Side-chain swaps in a minibinder for a SiaC family protein

The target is a bacterial SiaC family regulatory phosphoprotein domain-containing protein.

Target sequence: MEKLHVAATKSTPEVLFDPETGELQISGESFPENSFEFYKPILSWISRFLAVERRPVVLTVHFIYLNTGSTKCIMDILDLFEEAHVAGRSVEIRWQYDAENDRALETAEEFREEVTLPFRILAIDTAS

Starting binder: SEMLLFLLKNFTQDALGGNRPFVLRQWRRVIASMYPRFTAEDIDRLFEDFMATVERAAEAHGRGNVDAVIRQVQREMAPRIEAVRRAR

The predicted pose of the binder on its target:
């Protein structure tokens, strides 16, 4: 299965998925005009990866901003990982947020409430 | 559901920030994704109800009291959306 690399733009995040290590990363701004169109190939890749790979998976995310369409798409991604977790797969979410952003922490906590998989919320200091 | 309440929170924050045409486009896509049986008329009517509810809540609580506005929108809009879902 090939790596997925989507370069970041002003309005869409960078995506770096490495199937050989199980290390999946999404970072940046996410407010595309059509979030479902942007995330569709990402969801398809994850669905296929979870169907063919059995190795431990860590999804690390760092969102500067998520519009509501992107929020729905991230929930869809988390649903795929939650299904895998319930089926006995080793999956973990690492959710990074900028420490000065109170709303980002609240957003991370809302997502964590939607799943039972290991979900770590990590503050990062980007101002220094 | 918890997902609907989470999304209503996000929509309320976006609506309080302005740019109504952008909020409407996101509403259409998200609500259609969650509720495939809703018609376009259902979705647009619910959006008008949503915006009216945000406006009333902002007037009642003040636009700066974001948490109170969110809670009122969630309380009023979640049952309306559920009623449409049950009817479809």
């Amino acid at each position: 299965m090939e790596k997925l690399h989507v370069a970041a733009t002003k309005s869409t995040p960078e995506v770096l998925f490495d199937p050989e290590t199980g290390e999946l990363q999404i970072s940046g701004e996410s407010f595309p005009e059509n979030s479902f169109e942007f995330y569709k190939p990402i969801l398809s890749w994850i669905s296929r990866f979870l169907a063919v790979e059995r190795r431990p998976v860590v999804l690390t995310v760092h969102f500067i901003y998520l519009n509501t369409g992107s929020t729905k798409c991230i929930m869809d991604i988390l649903d795929l990982f939650e299904e895998a977790h319930v089926a006995g797969r080793s999956v973990e979410i690492r959710w990074q947020y900028d420490a000065e952003n109170d709303r980002a922490l609240e957003t991370a906590e809302e997502f964590r409430e939607e799943v039972t998989l290991p979900f770590r919320i990590l503050a990062i200091d980007t101002a220094s | 559901s918890e997902m609907l309440l989470f999304l209503l929170k996000n929509f309320t924050q976006d609506a309080l920030g302005g740019n109504r045409p952008f909020v409407l486009r996101q509403w259409r896509r998200v609500i259609a994704s969650m509720y495939p049986r809703f018609t376009a008329e259902d979705i647009d009517r619910l959006f008008e109800d949503f915006m009216a509810t945000v406006e009333r809540a902002a007037e009642a609580h003040g636009r700066g009291n974001v948490d109170a506005v969110i809670r009122q929108v969630q309380r009023e809009m979640a049952p309306r959306i559920e009623a449409v879902r049950r009817a479809r």

Nothing here is measured in a lab: every structure and every outcome is a computer prediction.

1. Q: The first parent, or best design so far, is the starting binder, which has no reliably modelled pose. V30, in its second helix, therefore has no known contacts. Does V30F make a stronger binder, a weaker binder or no change?

A: A weaker binder, by prediction. The swap adds a bulky ring, but this pose is also uncertain, so contacts cannot explain the loss.

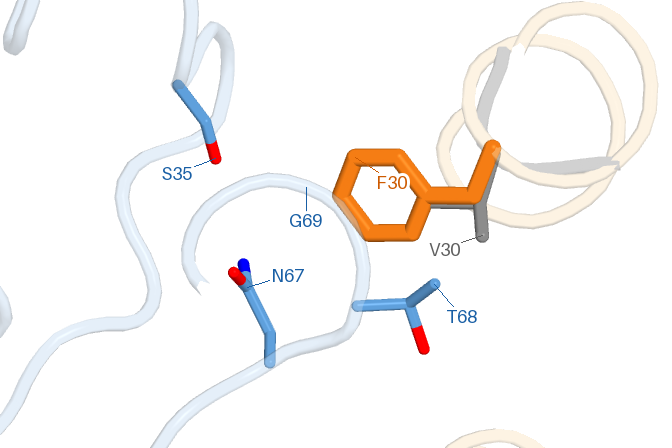
V30F near target S35, N67, T68 and G69, with the parent laid onto the new pose, the old side chain gray, the new one orange and target residues blue. Dashes in these pictures mark polar contacts in a single prediction; the description keeps to bonds found in a majority of the models.

2. Q: Binder F22 and Q26, also in helix 2, have no trustworthy contacts. Hypothetically, would F22R+Q26F make binding worse or better?

A: Worse, the model predicts. One swap trades a ring for a positive charge and the other an amide for a ring. With no dependable pose and neither tried alone, the cause stays open.

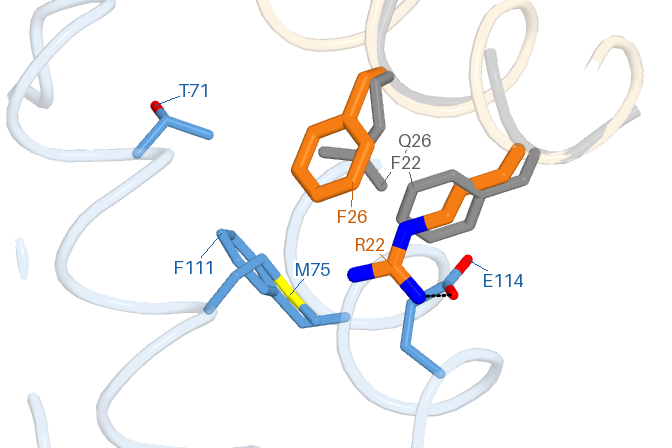
F22R+Q26F with target T71, M75, F111 and E114, the parent laid onto the new pose.

3. Q: M34E replaces a helix 2 methionine, its partners unknown, with an acid. Is that a gain or a loss for binding?

A: Seemingly neither; the prediction is about the same. The binder's placement remains unclear, and M34 stays.

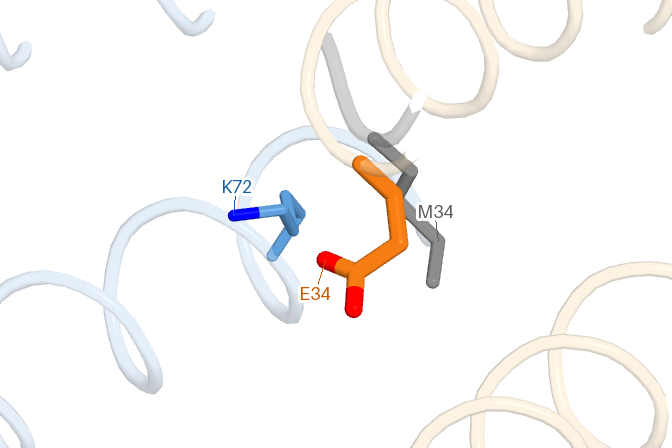
M34E beside target K72.

4. Q: Binder F11, in helix 1, has no contacts that can be assigned. Does F11N leave binding unchanged?

A: No, predicted binding goes down. A small polar amide may give up useful hydrophobic surface, though there is no reliable pose to confirm it.

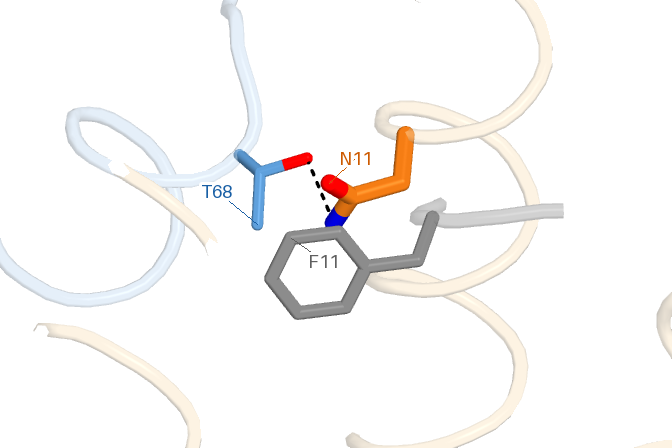
F11N beside target T68.

5. Q: R29Q puts a neutral amide in place of a helix 2 arginine whose contacts are uncertain. Which binds more tightly, this design or the parent?

A: The R29Q design, by a wide predicted margin, and it becomes the parent. The binder now takes a well-defined pose, with Q29 hydrogen bonding to the backbone of target E33 and S35 and resting against N34 and F36. Glutamine probably has the right reach for this backbone, and unlike arginine it can both donate and accept hydrogen bonds.

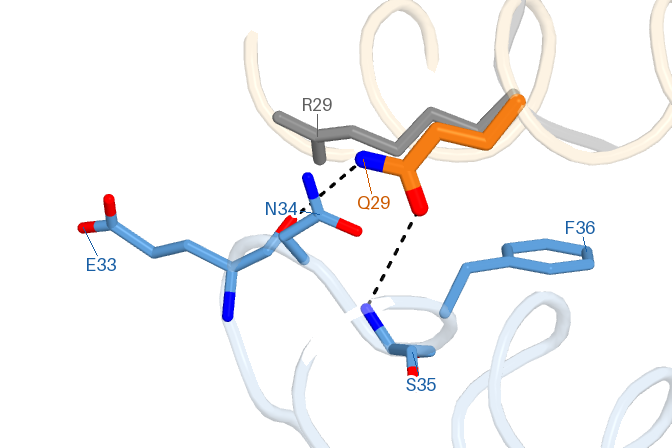
R29Q with target E33, N34, S35 and F36.

6. Q: Binder Q29 bonds to the backbone of target E33 and S35. Where does Q29H belong: stronger binder, weaker binder or no change?

A: A much weaker binder, as computed. H29 still meets target N34 and F36 and bonds to the E33 backbone, but the S35 bond is gone. A rigid ring apparently cannot satisfy both backbone sites as the flexible amide does.

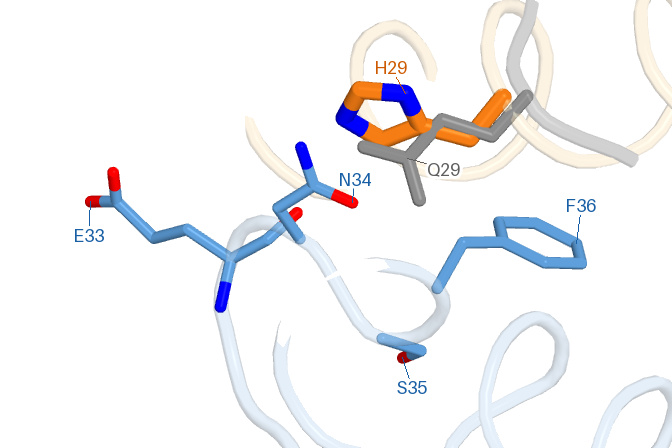
Q29H with target E33, N34, S35 and F36.

7. Q: Binder F6, in helix 1, lies against target T71, E110 and F111. Would F6R make binding worse or better?

A: Worse, in the prediction. R6 forms salt bridges with target E110 and E114, bonds to the E110 backbone and touches M75, but leaves T71 and F111. Elsewhere, binder M3 gains target K72 and binder Q13 loses target R103. The new charge pairs seem not to repay the lost aromatic packing.

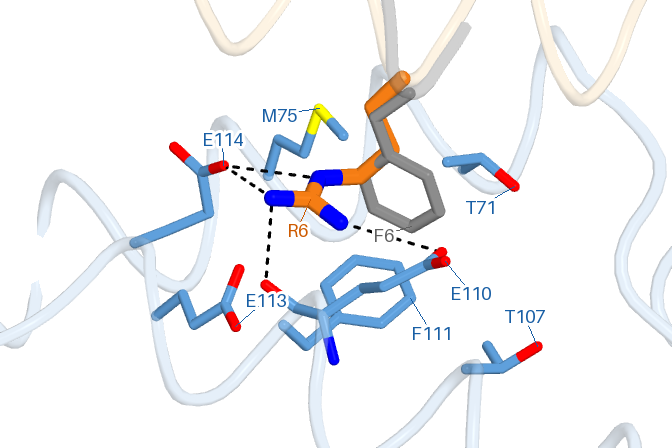
F6R among target T71, M75, E110, F111 and E114.

8. Q: Binder M3, in helix 1, rests on target M75 and E114, while binder V66, in helix 4, grazes target R103. Would you call M3A+V66I a gain or a loss?

A: A predicted gain, and both swaps carry forward. A3 only brushes target M75 and E114, I66 has no lasting target contact, and binder L7 now reaches M75. A smaller residue at position 3 may let helix 1 settle better, but neither swap can be credited alone.

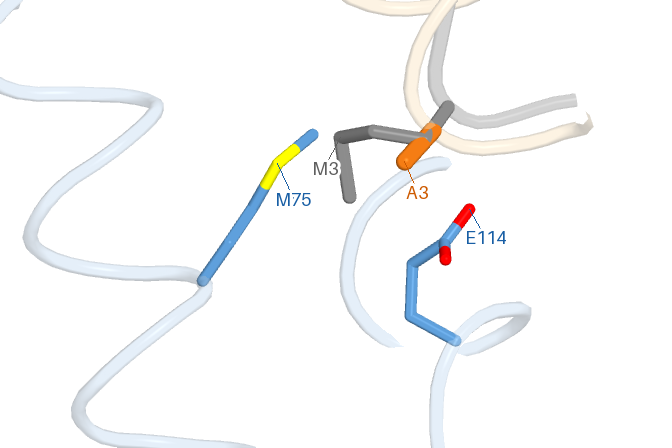
M3A with target M75 and E114.

9. Q: In this parent, binder F6 nestles against target T71, M75, E110 and F111. Does F6Y leave binding unchanged?

A: No, predicted binding falls sharply. Y6 keeps target T71, M75 and E110 but loses F111. Binder D14 and Q26 lose their hydrogen bonds to target Y65 and S35 respectively, and binder F22 comes off target N67. The added hydroxyl likely fits poorly by the nonpolar F111 and shifts the whole binder.

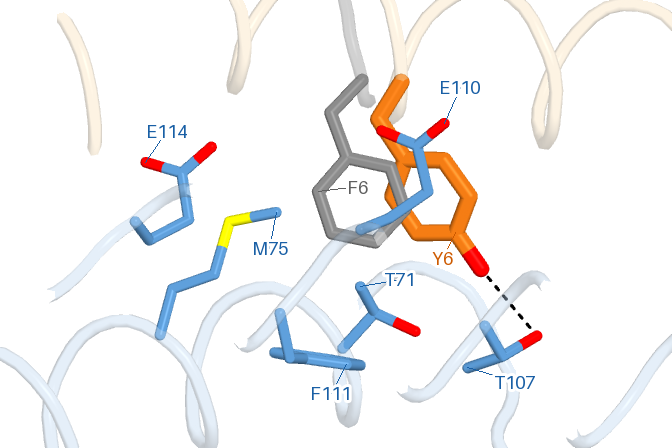
F6Y among target T71, M75, T107, E110 and F111.

10. Q: Binder Q29 bonds to the backbone of target E33 and S35, and its neighbor V30 sits against target T68 and K72. Which binds more tightly, Q29N+V30N or the parent?

A: The parent, by far, in the model. The design has no reliable pose. Asparagine may be too short at 29 and too polar at 30, though these effects cannot be separated.

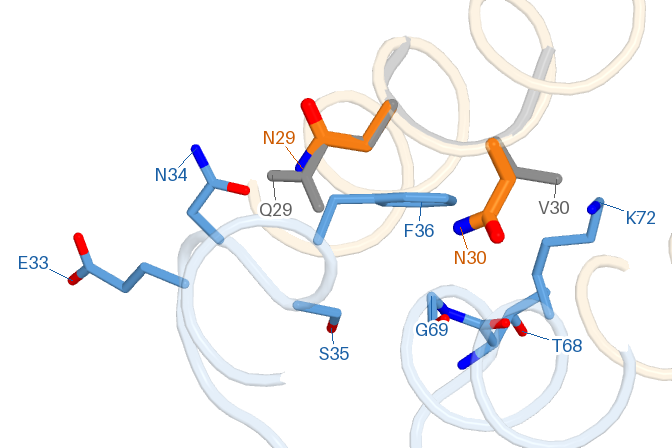
Q29N+V30N laid onto the parent's pose, with target E33, S35, F36, T68 and K72.

11. Q: Binder A3 lightly touches target M75 and E114, and binder F11 leans on target T68. Is A3E+F11M a stronger binder, a weaker binder or no change?

A: A far weaker binder, by prediction. E3 contacts target M75 and forms a salt bridge with K72, but lies near the negative D76. M11 still meets target T68 and adds a hydrogen bond to it from its own backbone. Charge repulsion, loss of the ring, or both could outweigh the added bonds.

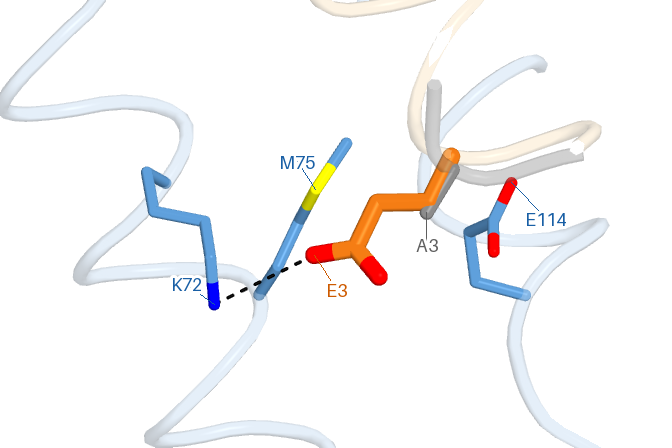
A3E with target K72, M75 and E114.

12. Q: Binder E82, in helix 4, makes no consistent contact with the target. Hypothetically, would E82D make binding worse or better?

A: Neither; computed binding is about the same, and the parent stays. D82 is also off the interface, which probably explains the indifference. Binder Q26 loses its hydrogen bond to target S35 at no evident cost.

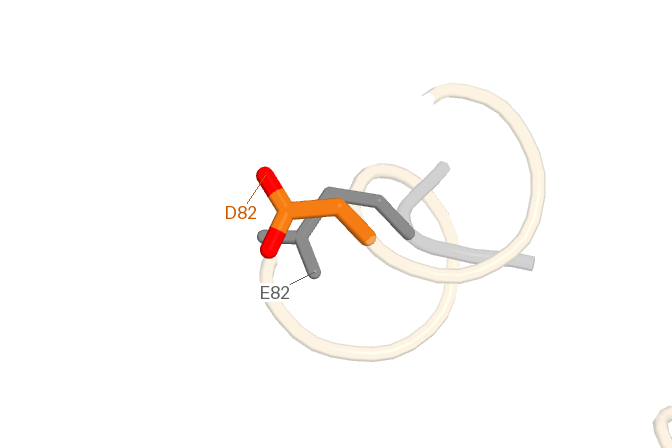
E82D, with no target residue near enough to draw.

13. Q: Binder Q26 hydrogen bonds to target S35, N67 and the backbone of G69. In your view, is Q26G a gain or a loss?

A: Seemingly a loss, going by the prediction. G26 holds no steady contact, although binder F22 picks up target F31. Removing the amide's bonds is the likely cost, and glycine may also loosen helix 2.

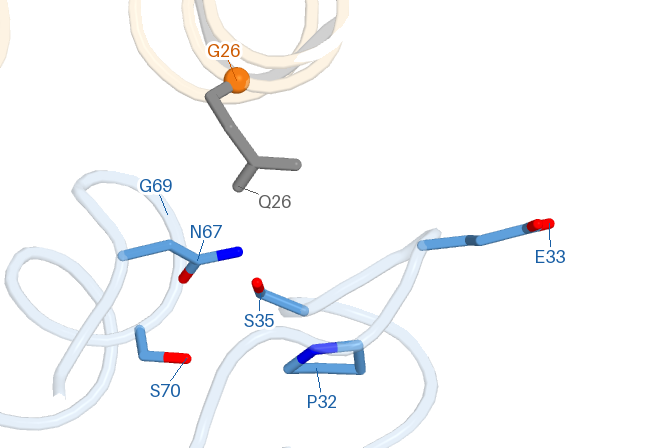
Q26G with target E33, S35, N67 and G69.

14. Q: Binder L7 fits against target T71, K72 and M75, and binder V30 against target T68 and K72. Does L7F+V30I leave binding unchanged?

A: No, predicted binding drops steeply, and the binder can no longer be placed with confidence. Both swaps stay hydrophobic but add bulk, so crowding around target K72 is plausible, from either one or both.

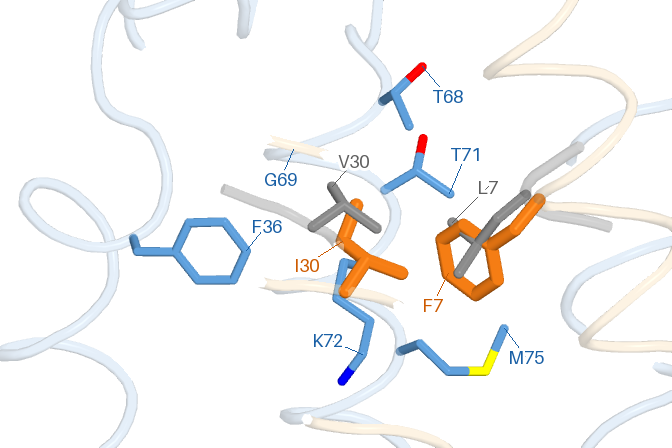
L7F+V30I with target T68, T71, K72 and M75.

15. Q: F11E puts an acid where the binder's ring rests on target T68. Which binds more tightly, this design or the parent?

A: The parent, by a large computed margin. No dependable pose remains to show new contacts. Taken with F11N, the result suggests that this position needs nonpolar surface against the threonine.

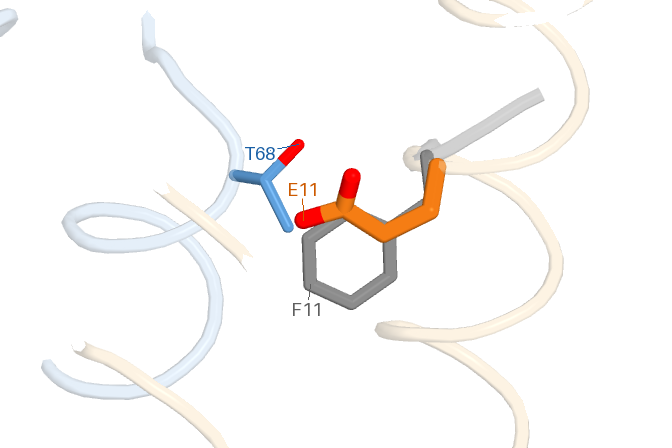
F11E beside target T68.

16. Q: Binder F22 touches target N67, and binder V30 touches target T68 and K72. How does F22H+V30L sort: stronger binder, weaker binder or no change?

A: A much weaker binder in the model, with an uncertain pose. Every replacement of V30 so far appears in a losing design, hinting that compact valine suits the space, but H22 may share the blame.

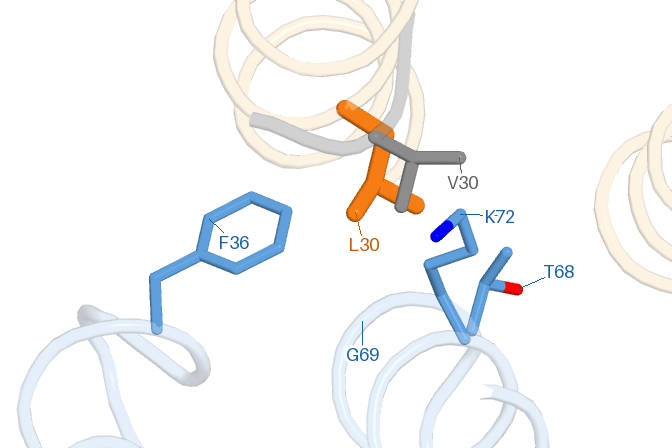
V30L with target F36, T68, G69 and K72.

17. Q: Binder E2, at the start of helix 1, sits close to the similarly charged target E114. Would E2H make binding worse or better?

A: Better, as predicted, and this design becomes the parent. H2 hydrogen bonds to target E110 and E114 and lies against both, as well as E113. The backbone of binder A3 gains a bond to target E114, while binder Q26 loses its bond to target S35. Replacing a repelled acid with a hydrogen bond donor probably suits this acidic patch.

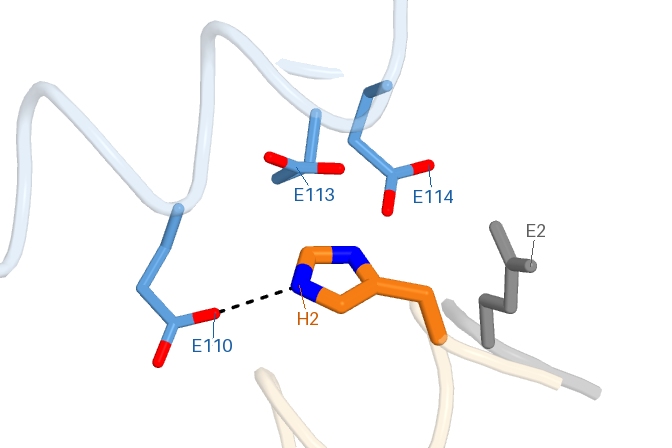
E2H with target E110, E113 and E114.

18. Q: The ring of binder F22 lies on target N67. Is F22E a gain or a loss for binding?

A: A predicted gain, and the swap is kept. E22 only skims target N67, binder A3 settles onto target M75, and binder Q26 loses a bond to the backbone of target E33. These contacts do not clearly explain the improvement.

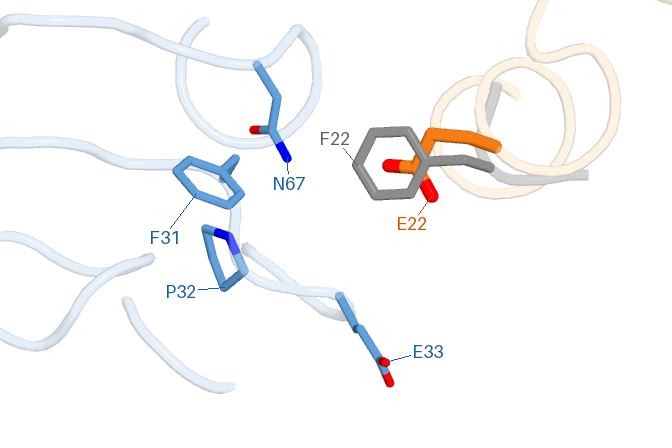
F22E with target F31, P32, E33 and N67.

The best design overall is E2H+M3A+F22E+R29Q+V66I. It has a confidently modelled interface and is predicted to bind far better than the starting binder.

Final sequence: SHALLFLLKNFTQDALGGNRPEVLRQWRQVIASMYPRFTAEDIDRLFEDFMATVERAAEAHGRGNIDAVIRQVQREMAPRIEAVRRAR

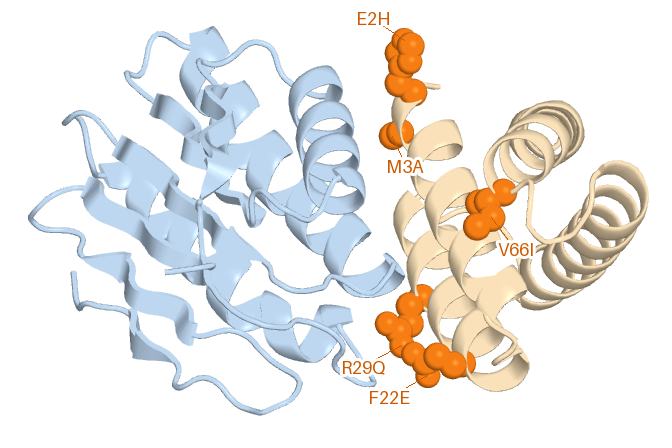
The whole final complex, with the target pale blue, the binder pale orange and side chains that differ from the start as orange spheres.

Q: What does this target want from a binder?

A: The predictions favor an interface carried by binder helices 1 and 2. On helix 2, the clearest preference is glutamine at 29, bonding to the backbone of target E33 and S35; arginine and histidine both fare far worse. Glutamine at 26, which bonds to the backbone of target G69, is preferred to glycine. Compact V30 fits against target T68 and K72, and binder S33 and M34 also meet that lysine. At position 22, glutamate does better than phenylalanine despite little contact.

On helix 1, the predictions favor hydrophobic side chains: F6 against target T71, M75, E110 and F111, L7 against target K72 and M75, and F11 against target T68. Polar residues flank them, with binder N10 and D14 at target T68 and binder K9 pairing with target E106 and E110, though no swap tests those three. Histidine at 2 is preferred to an acid beside target E114. Alanine at 3 also looks suitable, although its gain comes only in combination with V66I.

The predictions argue against arginine or tyrosine at binder position 6 and asparagine or glutamate at 11. Less certainly, since the evidence comes mostly from paired swaps, they disfavor an acid at 3 and extra bulk at 7 or 30. A new salt bridge does not by itself signal better predicted binding, particularly when the same design gives up an aromatic ring at 6 or 11.